Substitutions in a minibinder against an Arthrobacter MarR family regulator

The target is a DNA-binding transcriptional regulator of the MarR family from Arthrobacter.

Target sequence: MADHPRTQSFSTRALLDVLRPLLRKLQAERTISSGKLGILRYLADQDKATTSELALAIHVSPQGISLAARELLALRFVERTPDEDDRRKVWLHLTDSGRQKLAEEQMAGNVWLNQAVSEQLTHREREILQAAIPVLAKLGMENPHE

Starting binder sequence: NELKEKALRIIKDFGEALFEDFLEFSRAPIAYYKKKLKKAGGDKEKRKETLKRMAKFLARKFLYQYEQFLKFAKKQIKKYKEKLKKQ

Structure prediction before any mutation:
């Protein structure tokens, strides 16, 4: 028991080497840029935002957010509302078209993955994958008391 | 016979996964539209419009997944028939 190596039980390099091709395939299902998708997600969650709030939340330059927002406006996925008190301040809101587009982008990756799971994995392999989900979720969580 | 059962199981598993995804990913949009209904209060026109928008959203979402199911099922049946002809 004392001689059992503690570091041989899991390889982070092997995990990354497996995850990268999967993430690449999921990203190939997108029809809009990650910047645009980030804006749609934030507005769905927060109801409205200024471009300054989006830049801060998504960690993208003000120029990058301005370009992505302009393109989303042209596609009619978002709309503007001027602030009543500050004429320079403009709110962005998600339209129904934008909400539908976000749902389509979210579902496209799931469709591909569900097809692959149904074709390629046994029932036991699916159970193993299911059990790993909460473990992986821990790795993605921000630790608020550090 | 084993080929046929495998093809049907793959199609069934995908359909079940799509149905579970529909339920899971509909919860947040439904909550959004329910919140809009509460904000509309007694305004009958806003309530009608909000219900119409929710129904349209859910219907389009369902149709997208139904189309994906049909495409996948056709693909599996074609694969099964091709394997059968090589016998």
């Amino acid at each position: 028991m004392a001689d059992h190596p503690r570091t041989q039980s899991f390889s982070t390099r092997a995990l990354l080497d497996v995850l990268r091709p999967l993430l690449r395939k999921l990203q190939a299902e997108r029809t809009i840029s990650s910047g645009k998708l980030g804006i749609l997600r934030y507005l769905a969650d927060q109801d409205k935002a200024t471009t300054s709030e989006l830049a801060l939340a998504i960690h993208v330059s003000p120029q990058g957010i301005s370009l992505a927002a302009r393109e989303l406006l042209a596609l009619r996925f978002v709309e503007r509302t001027p602030d009543e008190d500050d004429r320079r301040k403009v709110w962005l809101h998600l339209t129904d078209s934008g909400r539908q587009k976000l749902a389509e982008e979210q579902m496209a990756g799931n469709v591909w993955l569900n097809q692959a799971v149904s074709e390629q994995l046994t029932h036991r392999e699916r159970e193993i994958l299911q059990a790993a989900i909460p473990v992986l979720a821990k790795l993605g969580m921000e630790n608020p008391h550090e | 016979n084993e080929l046929k059962e495998k093809a049907l199981r793959i199609i069934k598993d995908f359909g079940e996964a799509l149905f579970e995804d529909f339920l899971e990913f509909s919860r947040a949009p439904i909550a959004y539209y329910k919140k809009k209904l509460k904000k509309a209060g007694g305004d009958k026109e806003k309530r009608k419009e909000t219900l119409k928008r929710m129904a349209k959203f859910l219907a389009r979402k369902f149709l997208y997944q139904y189309e994906q199911f049909l495409k996948f099922a056709k693909k599996q049946i074609k694969k099964y028939k091709e394997k059968l002809k090589k016998q």

All structures and effects on binding described here are a prediction model's estimates, and none has been measured.

In the first step, F72I is predicted to make the binder bind the target worse. In the parent, meaning the best design so far, F72 on the binder's second helix rests against target Q115 and E119. With isoleucine there, the model finds no reliable placement for the binder. A smaller, branched side chain may be unable to replace the broad face of the ring, and the parent is kept.

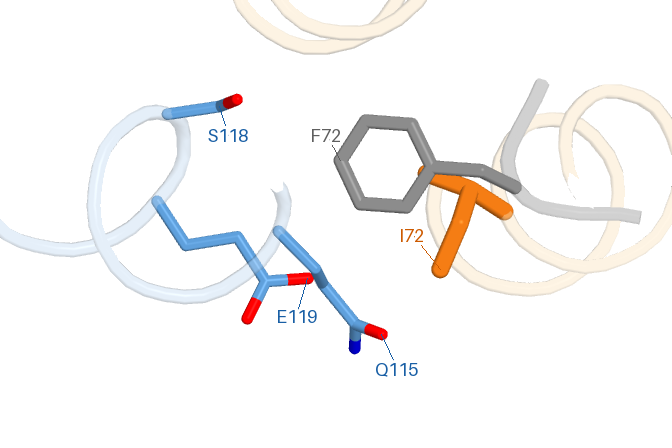
F72I beside target Q115, S118 and E119, with the old side chain in gray, the new one in orange and target residues in blue. Each close-up shows one of several predicted models, with close polar atoms joined by dashes; the text goes by what most predictions agree on, which may be fewer bonds.

In the F14E variant, predicted recognition of the target is far poorer than in the parent. F14, on the binder's first helix, lies against target N114 and Q115, whereas the glutamate variant has no dependable bound arrangement. The likely cost is that of placing a charge where a nonpolar group was sheltered. F14 stays.

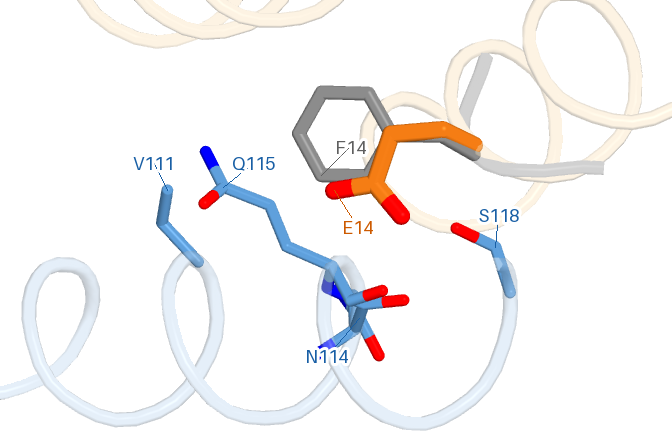
F14E laid onto the parent's pose, with target V111, N114, Q115 and S118.

Carrying Q68N, the binder is expected to attach to the target much more firmly. Both amides touch target V111 from the second helix, so the visible changes lie elsewhere. Binder K61 gains contact with target Q100, A103 and E104, while binder I10 loses packing with target E119 and binder D13 with target R126. Removing the longer glutamine may let the second helix settle closer to the target. This variant becomes the parent.

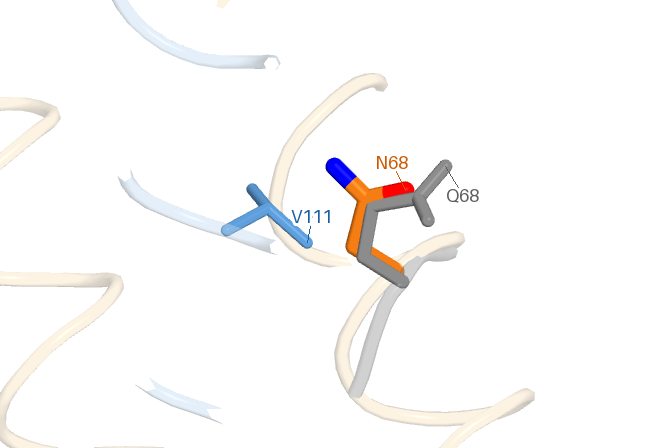
Q68N next to target V111.

According to the model, F72L probably lowers affinity for the target. Leucine still meets target Q115 and E119, but binder K79 loses its salt bridge to E119, and binder K61 loses packing with target Q100 and E104. Binder I10 regains contact with E119. With both leucine and isoleucine falling short, the size or flatness of phenylalanine appears to matter, and it is retained.

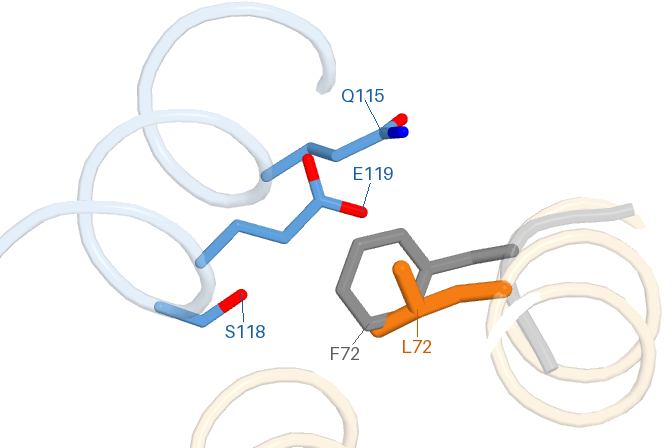
F72L with target Q115, S118 and E119.

The next step concerns Q65R, which is predicted to hurt binding severely. Q65 on the second helix touches target M107, and with arginine the complex can no longer be modelled with confidence. A long, charged side chain plausibly fits poorly beside this nonpolar methionine, although size and charge cannot be separated here. The parent is unchanged.

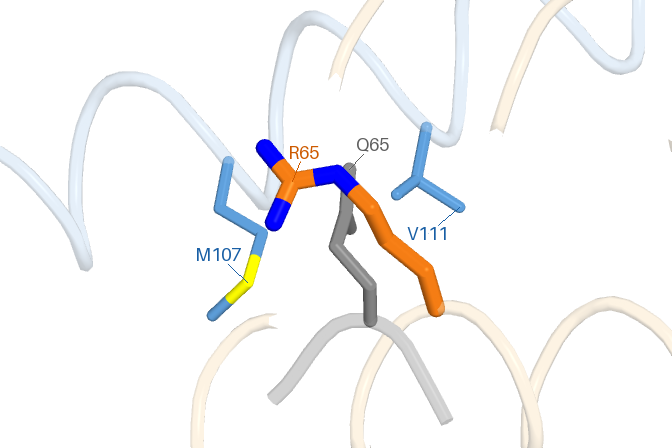
Q65R near target M107 and V111.

F14Y makes the binder bind the target far worse in the prediction. Tyrosine preserves the packing against target N114 and Q115 and adds a hydrogen bond to Q115. Elsewhere, binder I10 gains a backbone hydrogen bond with target S118, and binder K75 loses a salt bridge to target E119. These contacts do not readily explain so large a drop. Taken with F14E, the result suggests that a polar tip is costly at this position even when it finds a partner. The substitution is dropped.

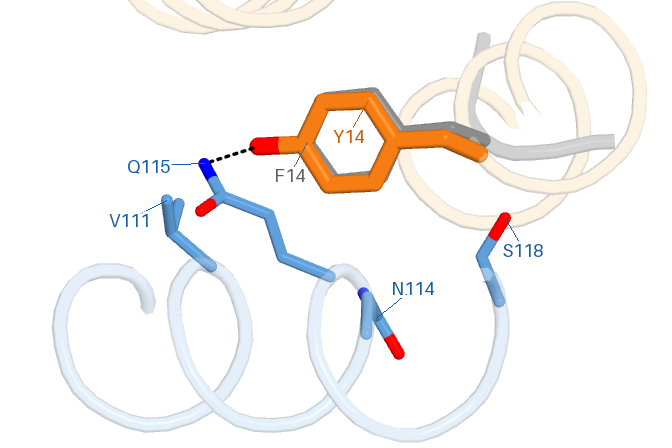
F14Y among target V111, N114, Q115 and S118.

With L18I, modelled recognition of the target is poorer than in the parent. L18 on the first helix sits against target V111, whereas isoleucine leaves V111 and only grazes target N114. Binder K61 loses packing with target Q100 and E104, and binder I10 picks up target E119. Branching close to the backbone may disturb how the helices sit on the target, so leucine remains.

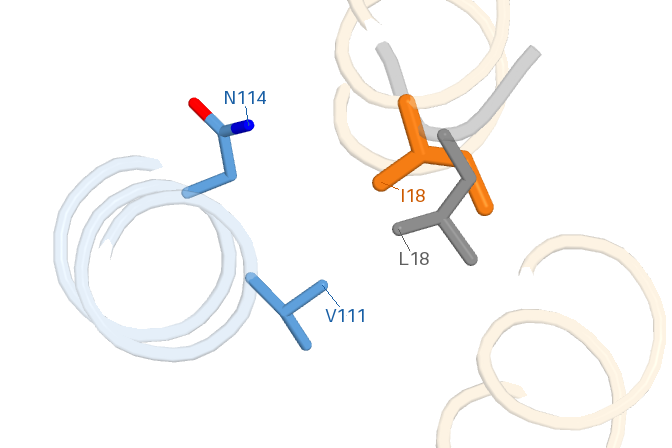
L18I with target V111 and N114.

With K61F on its second helix, the binder is predicted to attach more firmly. The lysine forms a hydrogen bond to target Q100 and a salt bridge to target E104, and lies along these residues, A103 and M107. Phenylalanine gives up the polar bonds and rests on A103 and M107. Binder Y64 gains a hydrogen bond to the backbone of target E104, binder D21 reaches target M107, and binder Y33 reaches target R99. Covering the nonpolar alanine and methionine with a ring is apparently worth more than the lysine's polar bonds, which must compete with water. K61F is carried forward.

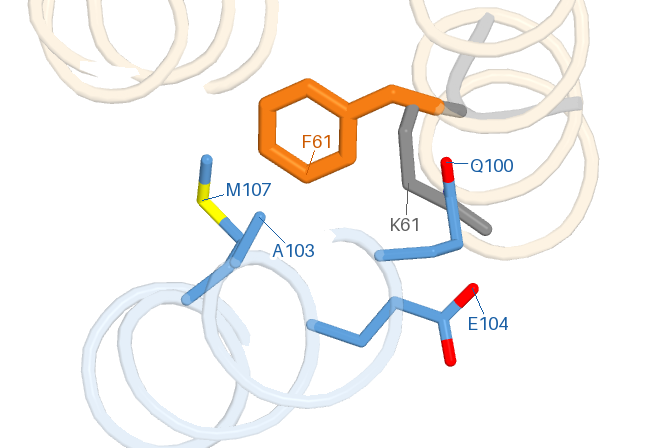
K61F facing target Q100, A103, E104 and M107.

The model indicates that L18N probably raises affinity for the target. Leucine's packing against target V111 gives way to only glancing contact between asparagine and target M107, V111 and N114. Binder F14 now reaches V111, and binder I10 and Q76 gain packing with target E119, while binder D21 and Q65 lose M107. Since isoleucine also leaves V111 but fares worse, vacating that spot is not enough in itself. The compact asparagine, unbranched near the backbone, may allow its neighbours to fit better. It joins Q68N and K61F in the parent.

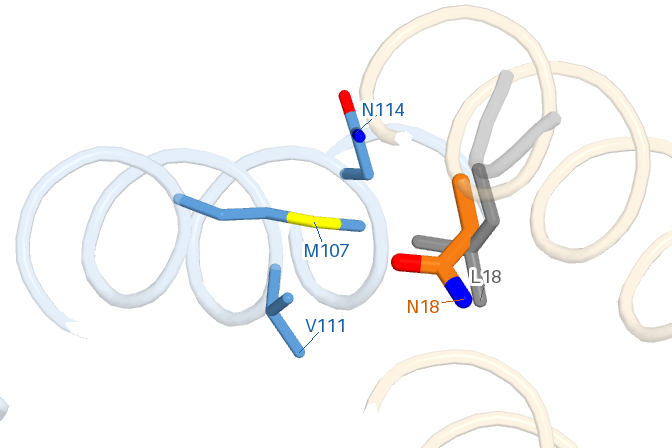
L18N beside target M107, V111 and N114.

R60Q is tested next, and it leaves predicted binding about the same. Arginine and glutamine at this second-helix position both make only marginal contact with target Q100. The positive charge therefore seems to contribute little, and the parent is kept.

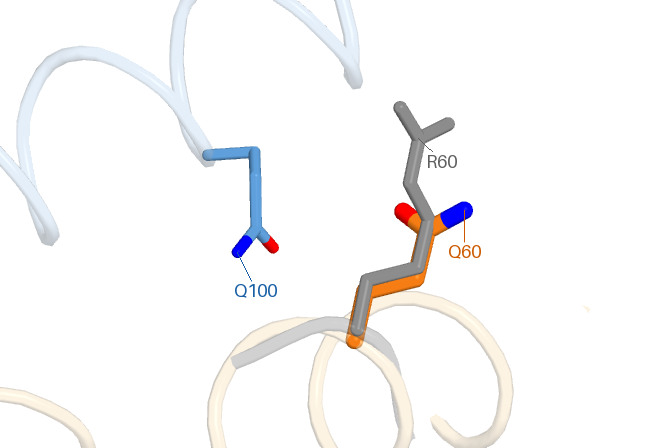
R60Q near target Q100.

F57Y is computed to make the binder bind the target worse. F57 on the second helix spans target R99, Q100 and A103, and tyrosine holds R99 and Q100 but loses A103. Packing is also lost between binder D21 and target N110, binder Y33 and target R99, and binder F61 and target E104, although binder D21 and Q65 regain target M107. The added hydroxyl may push the ring out of a close-fitting site. F57 stays.

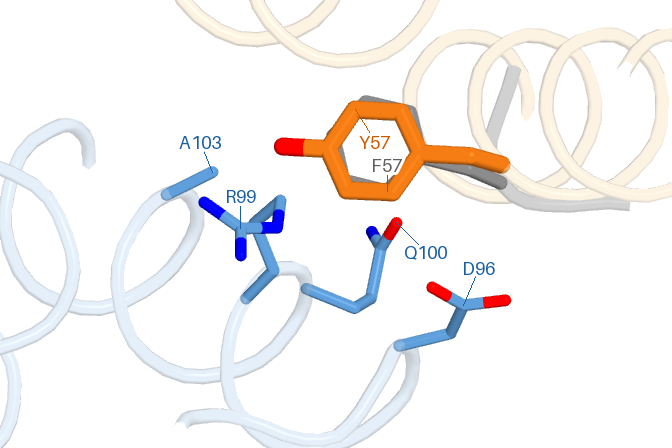
F57Y with target D96, R99, Q100 and A103.

In the Y64T variant, predicted recognition of the target roughly equals that of the parent. Y64 on the second helix lies against target E104 and M107 and forms a hydrogen bond to the E104 backbone. Threonine still touches and hydrogen-bonds to E104 but does not reach M107, which binder D21 and Q65 now contact. The large ring seems dispensable, perhaps because other residues cover the methionine. With no gain, the substitution is not adopted.

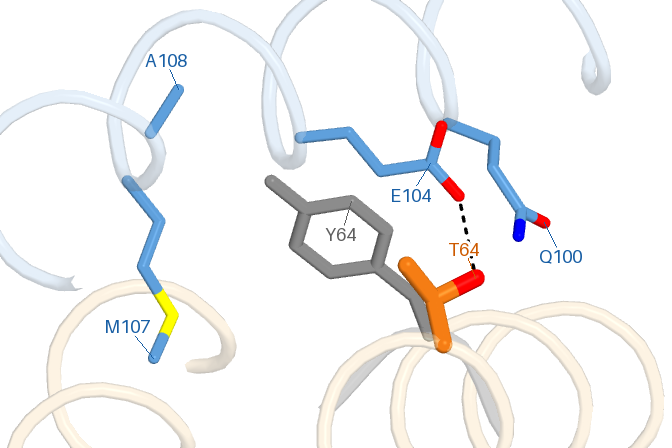
Y64T alongside target Q100, E104, M107 and A108.

Carrying F57L, the binder is expected to attach less firmly. Like tyrosine, leucine keeps target R99 and Q100 but loses A103. Binder Y33 also loses packing with target D96 and R99, and binder F61 with target E104. New contacts of binder R60 with target Q100 and binder Q65 with target M107 do not compensate. Both replacements suggest that the plain phenyl ring has the shape needed to reach A103 and support its neighbours, and it is retained.

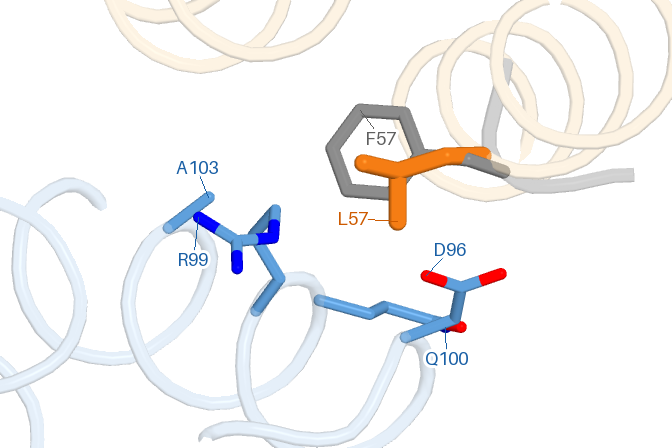
F57L with target D96, R99, Q100 and A103.

In the model, N68G probably has little effect on affinity for the target. Glycine lacks the asparagine's contact with target V111 and makes no lasting contact of its own. Binder P29 gains target R99 and binder Q65 gains target M107, while binder F25 loses target N110 and binder F57 loses R99. That the side chain can go altogether suggests that the earlier gain from Q68N came mainly from removing the glutamine's bulk. N68 remains in the parent.

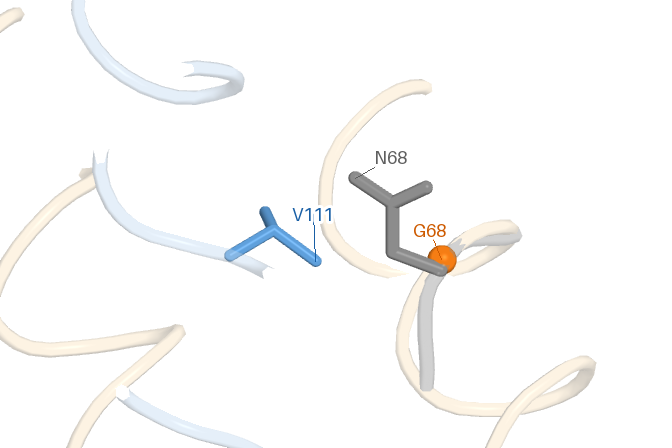
N68G next to target V111.

The following step examines R60H, which makes no appreciable difference to predicted binding. Histidine, like arginine and glutamine, only brushes target Q100. The similar results for such different side chains point to a tolerant position at the edge of the interface, and R60 is left in place.

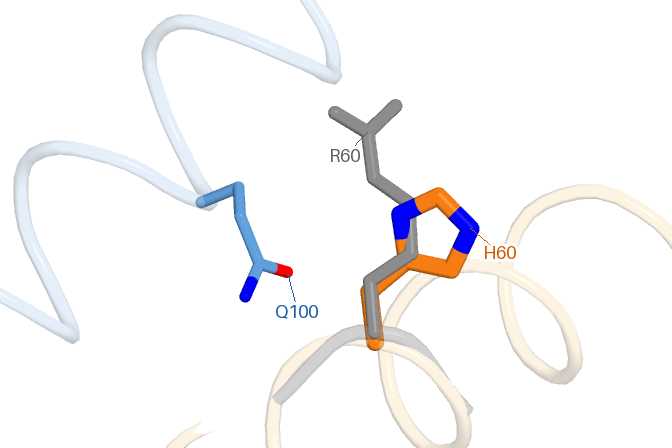
R60H near target Q100.

N68T is predicted to make the binder bind the target about as well as the parent does. Threonine maintains the contact with target V111. Binder D13 gains target S118, binder N18 and D21 gain packing with target M107, and binder F57 loses target R99. The result is consistent with a site that accepts short, uncharged residues. The parent is unchanged.

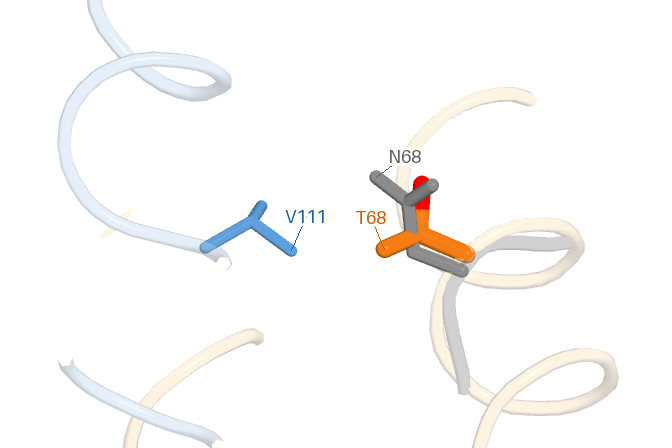
N68T next to target V111.

For the N68D variant, computed recognition of the target is far poorer than for the parent. Where asparagine rests on target V111, aspartate leaves the model without a trustworthy bound position. The two side chains are nearly the same size, so the probable cause is the negative charge, which is costly to bury against valine. The substitution is discarded.

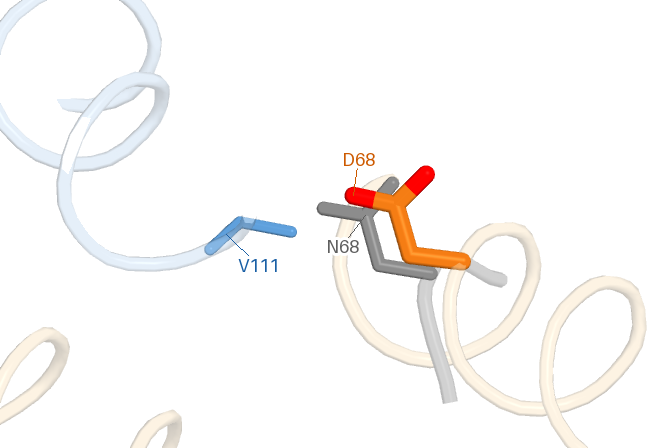
N68D laid onto the parent's pose, with target V111.

Carrying F14V, the binder is expected to attach with about equal firmness. F14 covers target V111, N114 and Q115 in this parent, and valine touches only Q115. Meanwhile binder N18 gains a hydrogen bond to N114, binder I10 gains a backbone hydrogen bond with target S118, and binder D21 reaches target M107. Set against the glutamate and tyrosine results on earlier parents, this suggests that nonpolar character matters more here than an aromatic ring. The parent is kept.

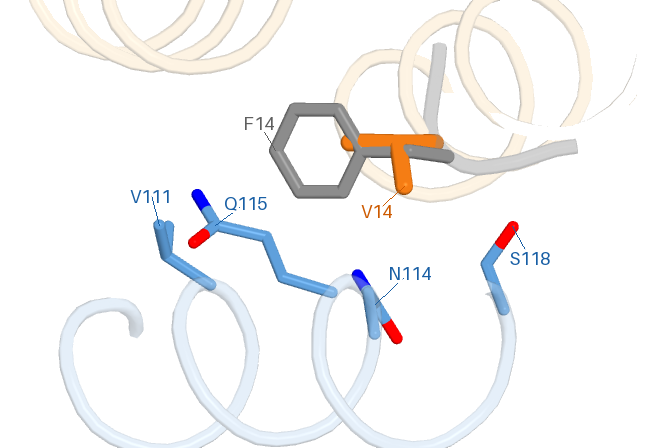
F14V among target V111, N114, Q115 and S118.

The best design overall carries Q68N, K61F and L18N. It has a confidently modelled interface and is predicted to bind far better than the starting binder.

Final binder sequence: NELKEKALRIIKDFGEANFEDFLEFSRAPIAYYKKKLKKAGGDKEKRKETLKRMAKFLARFFLYQYENFLKFAKKQIKKYKEKLKKQ

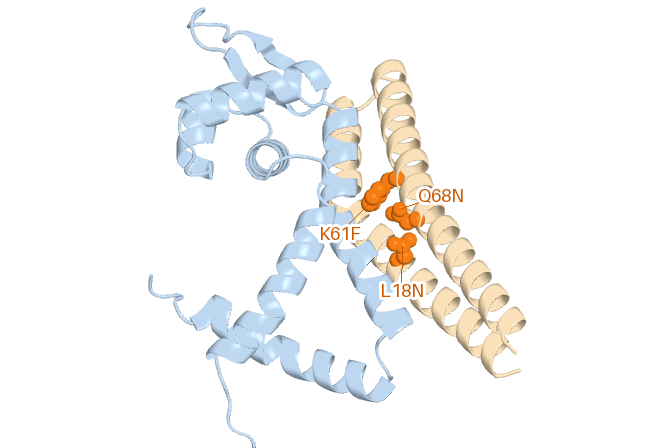
The final complex, with the target in pale blue, the binder in pale orange and the side chains that differ from the start as orange spheres.

The predictions favor a binder that covers the target's helical surface from D96 to R126, with nonpolar side chains over its middle and polar bonds toward its ends. Phenylalanine is preferred at binder position 57, against target R99, Q100 and A103, at 61, over target A103 and M107, and at 72, against target Q115 and E119. Binder position 14, near target V111, N114 and Q115, favors a fully nonpolar residue, either phenylalanine or valine. Around V111, compact side chains do well: asparagine at binder position 18, and asparagine, threonine or glycine at 68. Binder position 60 is tolerant, and 64 accepts tyrosine or threonine, each hydrogen-bonding to target E104.

The modelled interface also includes salt bridges from binder R53, K79 and D13 to target D96, E119 and R126, respectively, hydrogen bonds from binder D21 to target N110 and N114, and packing of binder F22 and F25 on target M107. None of these binder positions is varied, so their importance is untested.

The predictions weigh most heavily against charge near the middle of the site, as with glutamate at binder position 14, arginine at 65 or aspartate at 68, and against tyrosine at 14 or glutamine at 68. They also disfavor isoleucine at 18, tyrosine or leucine at 57, and leucine or isoleucine at 72.